Mutating a minibinder against a putative acetyltransferase from Sphingomonas prati

The most distinctive residue of this site is a tyrosine set among prolines in a loop of the target, a putative acetyltransferase from Sphingomonas prati. The binder is an 81-residue miniprotein. All structures and binding effects described here are computed, not measured.

Target sequence: MDLDAAAEVWRESALNMDGHPYVPPLELMRRRVAQEFKAGWQLYVALRADRVVGLLALKPVDAVLDQIFVVPNEQGKGVGRVLLEVAKRAMPTGFRLRMTATNERAGRFYEAEGLNFVDKGLHPSSGMPVHVYEWNQG

Starting binder: VSDEELARVIKLPSRALAERLARKAAAEVREFRRQGLPFDYRVYVRDPVHLVVQPIGPRPEQAKLAEEVADEVLYRLFWKN

That tyrosine is Y22, in the target loop running from H20 to P25. The site also includes a helix bearing L28, M29, R31, R32 and Q35, and a serine-rich stretch from P124 to M128. The binder approaches the Y22 loop and the helix mainly with its second helix and C-terminal tail, while its first helix lies along the serine-rich stretch. Each variant is made from the current lead, which at first is the starting design.

It seems that L74I+W79I, placed in the current lead, is strongly unfavorable to predicted binding. In the lead, L74 of the second helix rests on target Y22. W79, in the tail, lies among target W10, A14, H20, Y22, V23, P24 and M29 and hydrogen bonds to the Y22 backbone. Isoleucine has neither the broad ring nor its NH, which probably matters, though L74I may contribute. The variant finds no reliable pose and is dropped.

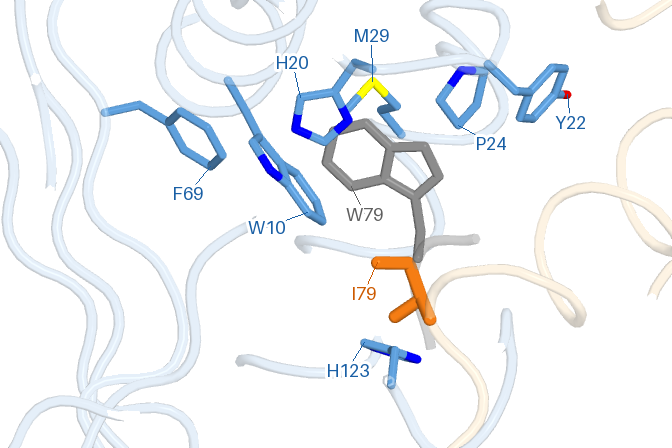
W79I overlaid on the earlier pose near target W10, H20, Y22 and M29, with the old side chain gray, the new one orange and target residues blue. The close-ups each come from a single predicted structure, whose polar contacts are dashed; the text counts only contacts that most of the models share.

Variant R20Y+D71N has far lower predicted affinity than the current lead. Binder R20, on the first helix, only grazes target G127, whereas D71, on the second, hydrogen bonds to Y22 through both backbone and side chain and sits against P25. Asparagine keeps the shape but loses the charge and turns an acceptor into a donor. That could weaken the hold on Y22, but with no dependable pose I cannot separate it from the new tyrosine.

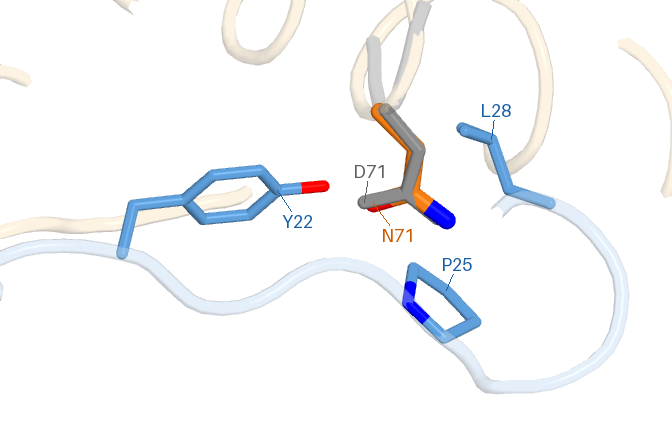
D71N superposed on the earlier pose beside target Y22, P25 and L28.

Against the current lead, P13W+Y75D likely loses heavily on computed binding. Binder P13 is a loop residue touching target M128, and Y75 lies across P24, L28 and R32, hydrogen bonding to the arginine. Aspartate might pair with R32, but it cannot cover that nonpolar surface, and tryptophan brings bulk to a loop while removing proline's restraint. The docking becomes uncertain.

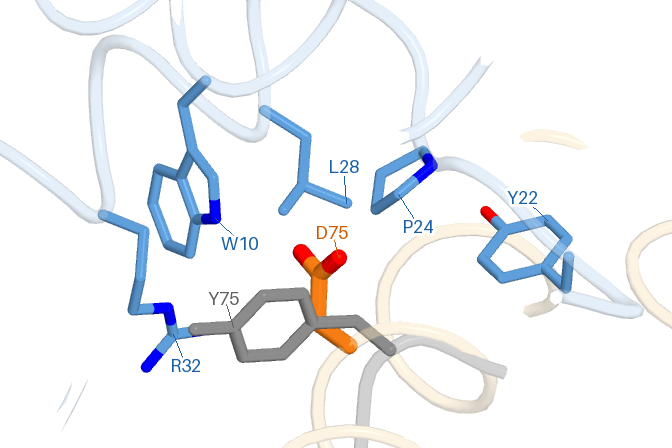
Y75D laid onto the earlier pose, with target P24, L28 and R32.

Introducing R8I+E72R appears highly unfavorable to modelled binding. Binder R8, on the first strand, has no lasting contact with the target, but E72 forms a salt bridge with R32. Reversing that charge puts an arginine against an arginine-bearing helix, so repulsion is the natural suspect, although no trustworthy pose emerges to confirm it.

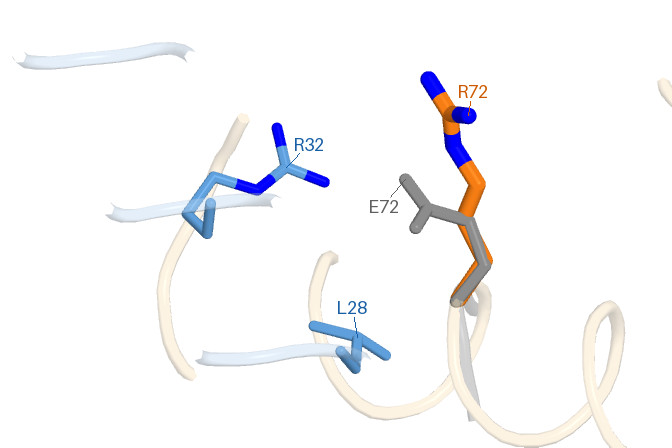
E72R set into the earlier pose next to target L28 and R32.

For L12E+F78V, predicted affinity falls well below that of the current lead, and the binder has no settled placement. Loop residue L12 and helical F78 both lean on target P21, with F78 also reaching Y22 and S126. One mutation puts a charge against a proline ring and the other shrinks an aromatic, so both plausibly erode the same nonpolar patch.

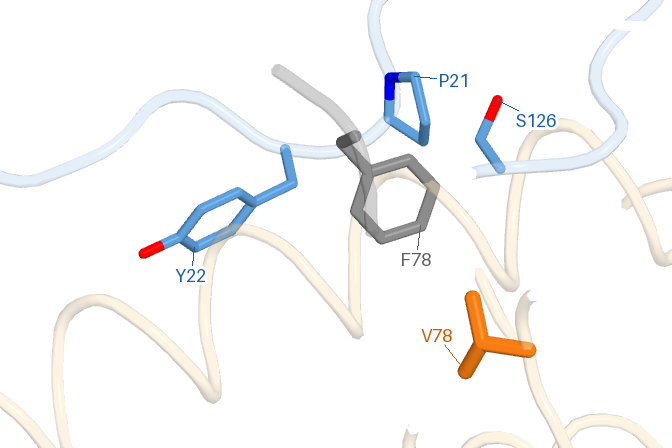
F78V overlaid on the earlier pose among target P21, Y22 and S126.

Compared with the current lead, L17Q+W79I is expected to lose by a wide margin. L17, on the binder's first helix, covers target G127, and glutamine makes that surface more polar. The pose is again unreliable. W79I has now fared badly with two different partners, which suggests that the tryptophan is an anchor, though it has not been changed alone.

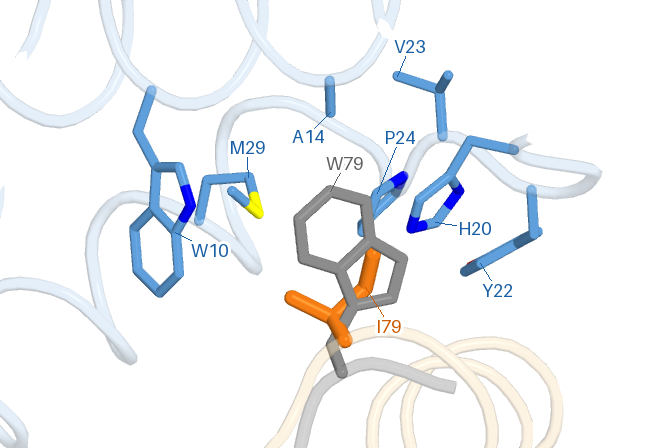
W79I with target W10, H20, Y22, P24 and M29.

It seems that P13M+N81T is also very unfavorable to predicted binding. Methionine could in principle keep P13's contact with target M128, but it leaves the loop more flexible. The terminal N81 hydrogen bonds to target D66 and H123, which the shorter threonine may not reach. No convincing complex forms, and either mutation could be responsible.

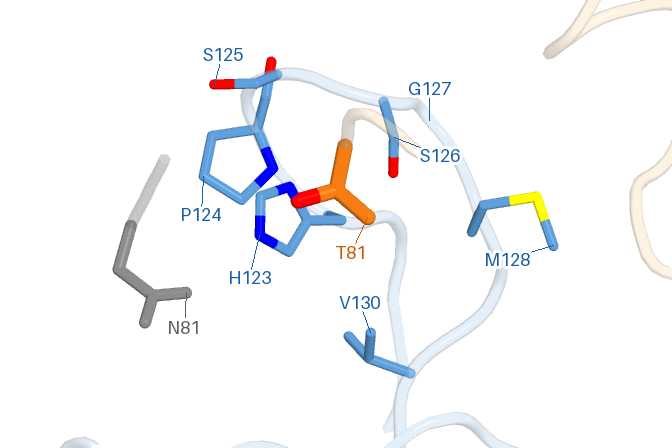
N81T superposed on the earlier pose near target H123, S125 and S126.

Variant L21H+R76H has about the same predicted affinity as the current lead. On the first helix, L21's packing against target S126 gives way to a hydrogen bond from histidine to the S126 backbone. On the second, R76's glancing contact with S125 disappears, and binder L77 loses its backbone hydrogen bond to S126. Gains and losses may cancel. The lead stays, but position 21 evidently accepts a polar side chain.

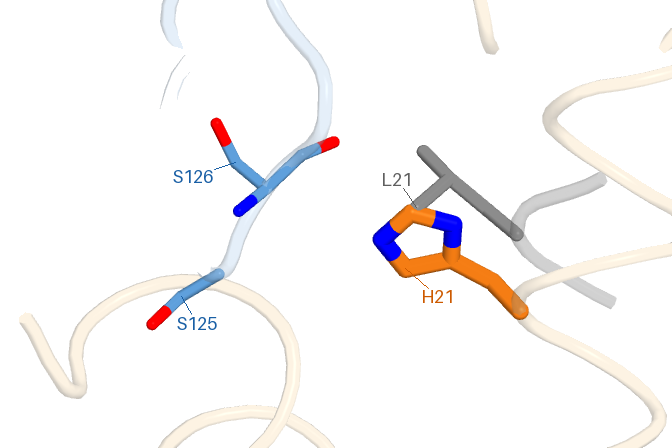
L21H beside target S125 and S126.

Against the current lead, R76Y+L77T likely suffers a large loss in computed binding, with no credible pose. The contacts explain little: R76 hardly meets the target, and L77's backbone bond to S126 was just lost without a net penalty. Threonine is a poor helix former, so the end of the second helix may be disturbed, but that is conjecture.

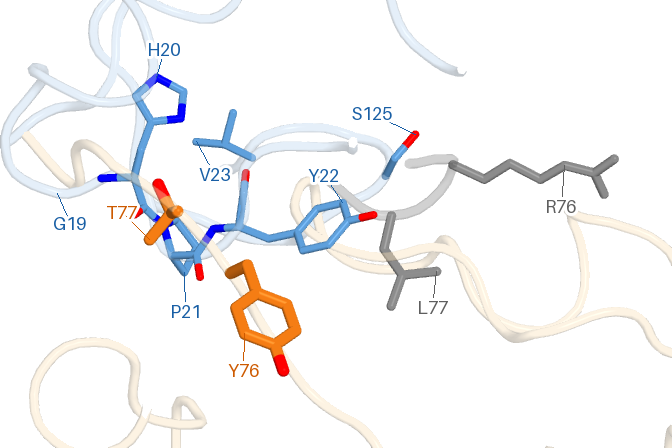
L77T and R76Y laid onto the earlier pose, with target H20, P21, Y22 and S125.

Placed in the current lead, L17F+Y75F appears strongly unfavorable to modelled binding. Position 17 gains a ring where leucine covered target G127, and position 75 keeps its ring but loses the hydroxyl that can bond to R32. These are mild changes, and the old contacts do not really account for the loss of a dependable pose.

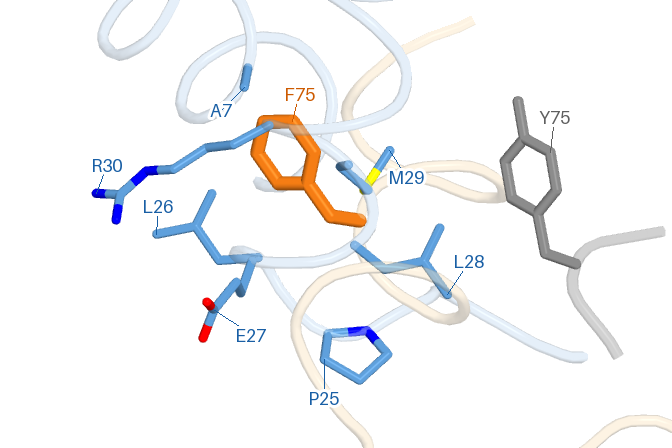
Y75F set into the earlier pose near target P25, L28 and M29.

Predicted affinity for D71K+L77F is far lower than for the current lead, and its placement is uncertain. Lysine cannot accept a hydrogen bond from target Y22 as aspartate can, while phenylalanine adds bulk at a position that bonds to S126 through its backbone. Both replacements of D71 remove its carboxylate and accompany large losses, which hints that the acid matters.

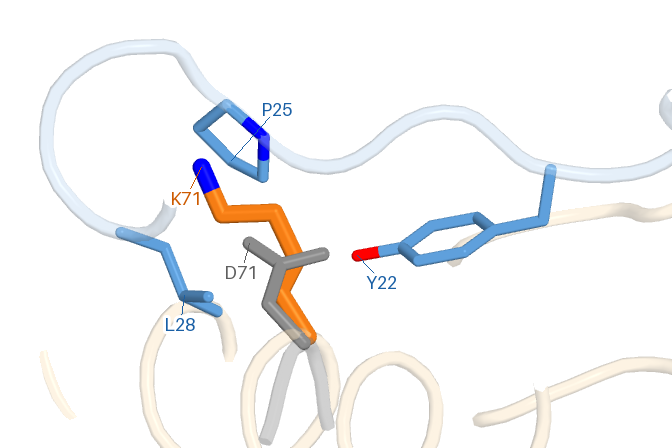
D71K overlaid on the earlier pose beside target Y22, P25 and L28.

Relative to the current lead, L17R+L74F is expected to lose on binding, though less drastically. Arginine brings a charge to the contact with target G127, and phenylalanine may crowd Y22 where L74 fitted against it. With no firm pose, both remain guesses, and the starting design is still the lead.

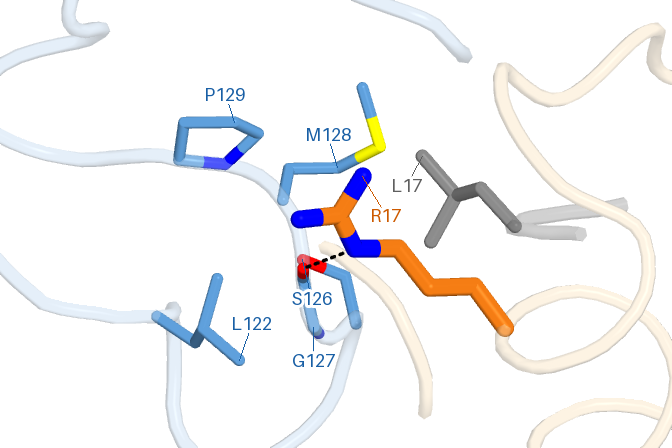
L17R with target S126, G127 and M128.

It seems that I10L+P58V is favorable to predicted binding. On the first strand, I10 touches target P21 and Y22, while leucine keeps only Y22. Loop position 58 makes no persistent target contact as either proline or valine. Meanwhile binder N81 gives up H123 and hydrogen bonds to R32 and E36. The mutated positions gain no contacts, so the benefit may be indirect. Both mutations are carried forward.

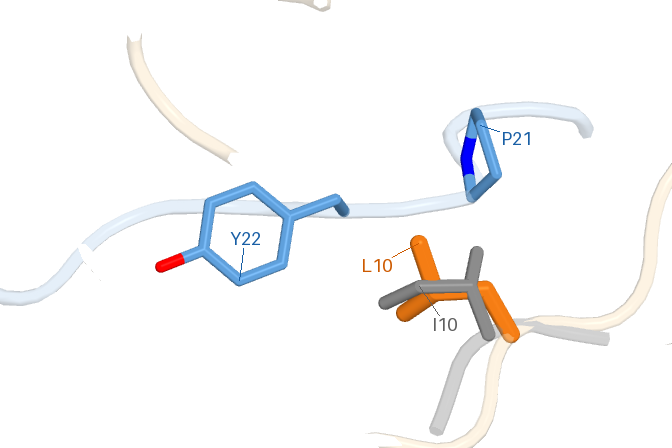
I10L next to target P21 and Y22.

Variant Y75F+N81R has predicted affinity similar to the new lead's. Y75 has no hydrogen bond to R32 in this lead, and phenylalanine covers target P24, L28 and R32 just as it did, so the ring seems to be what counts here. R81 trades asparagine's hydrogen bonds for a salt bridge to E36 and packing on Q35 and E36, but comes close to the positive R32 and K59. Binder W79 also slips off V23. The effects may offset one another, and neither mutation is kept.

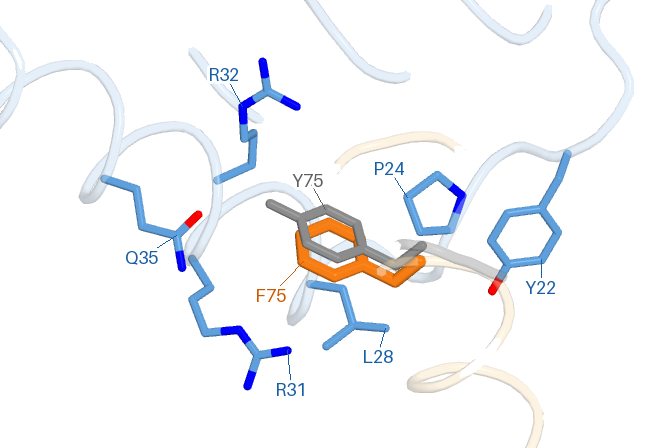
Y75F among target P24, L28, R32 and Q35.

Against the current lead, L10I+K80P likely wins on computed binding. The restored isoleucine regains target P21. In the tail, K80 only brushed R32 and S125, whereas proline rests on S125 and hydrogen bonds to R32 through its backbone. Binder Y75 gains a bond to Q35 and W79 gains packing on R32, while the L17 contact with M128, the W79 contact with V23 and the N81 bond to R32 are lost. Proline may stiffen the tail and removes a positive charge near R32, though the credit cannot be divided. This becomes the lead, with P58V retained and I10L undone.

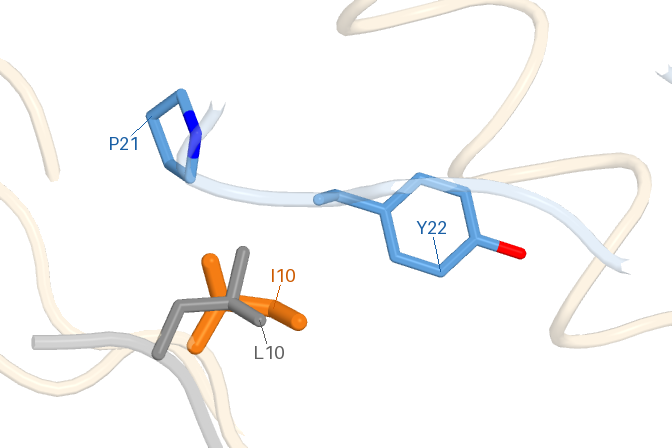
L10I beside target P21 and Y22.

In this lead, L12Y+L74S appears very unfavorable to modelled binding, and the pose becomes unreliable. Tyrosine may be too large for L12's place against target P21, and serine is too small and polar to replace L74 on Y22. Every variant altering either leucine has lost, though always with a second mutation present. The lead is unchanged.

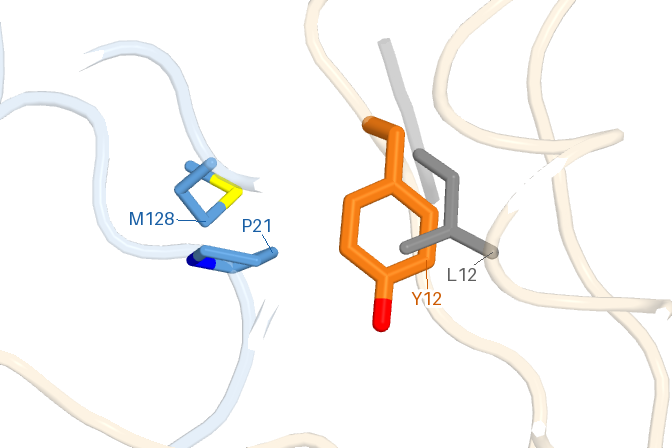
L12Y with target P21 and M128.

Variant L17F+L21K has higher predicted affinity than the current lead. F17 extends leucine's contact with target G127 to S126, and K21 turns a marginal contact with S125 into a hydrogen bond to its backbone. Binder P13 also picks up G127. A flat ring suits the exposed backbone of a glycine, and lysine can donate to a carbonyl. L17F did badly alongside Y75F in the starting design, so its effect probably depends on its partner or background. Both mutations are kept.

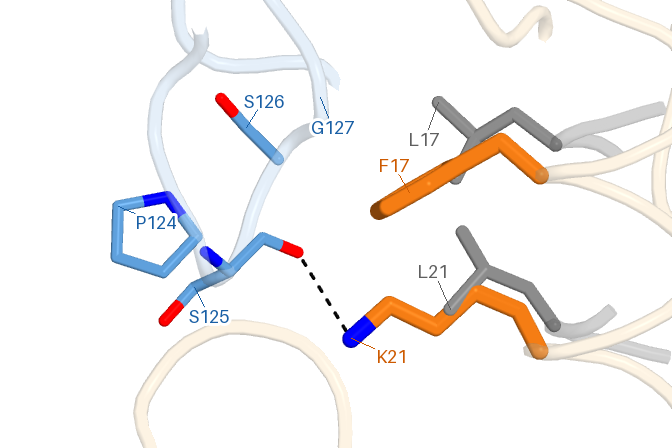
L17F and L21K along target P124, S125, S126 and G127.

The best design overall carries L17F+L21K+P58V+K80P. It is predicted to bind far better than the start, with a confidently modelled interface.

Final binder: VSDEELARVIKLPSRAFAERKARKAAAEVREFRRQGLPFDYRVYVRDPVHLVVQPIGVRPEQAKLAEEVADEVLYRLFWPN

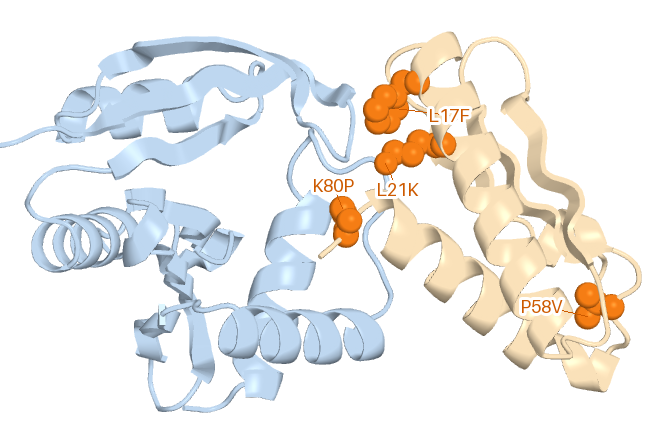
The whole final complex, with the target pale blue, the binder pale orange and side chains that differ from the start as orange spheres.

The predictions favor a binder that wraps the target's P21 and Y22 in nonpolar side chains, here I10, L12, L74 and F78, with an aspartate at 71 to hydrogen bond to Y22. They favor tryptophan at 79, reaching target W10, H20, P24 and M29 and bonding to the Y22 backbone, and an aromatic ring at 75 over P24, L28 and R32. The target's arginines suit an acid at 72, which pairs with R31 in the final model, and proline at 80 presents its backbone to R32. Along target S125 to M128, the favored combination is proline at 13, phenylalanine at 17 and a hydrogen bond donor such as lysine at 21.

Since mutations always came in pairs, these preferences are inferences. The predictions argue against shrinking the aromatics at 75, 78 and 79 to small side chains, replacing the leucines at 12 and 74 or the proline at 13, and removing or reversing the negative charges at 71 and 72.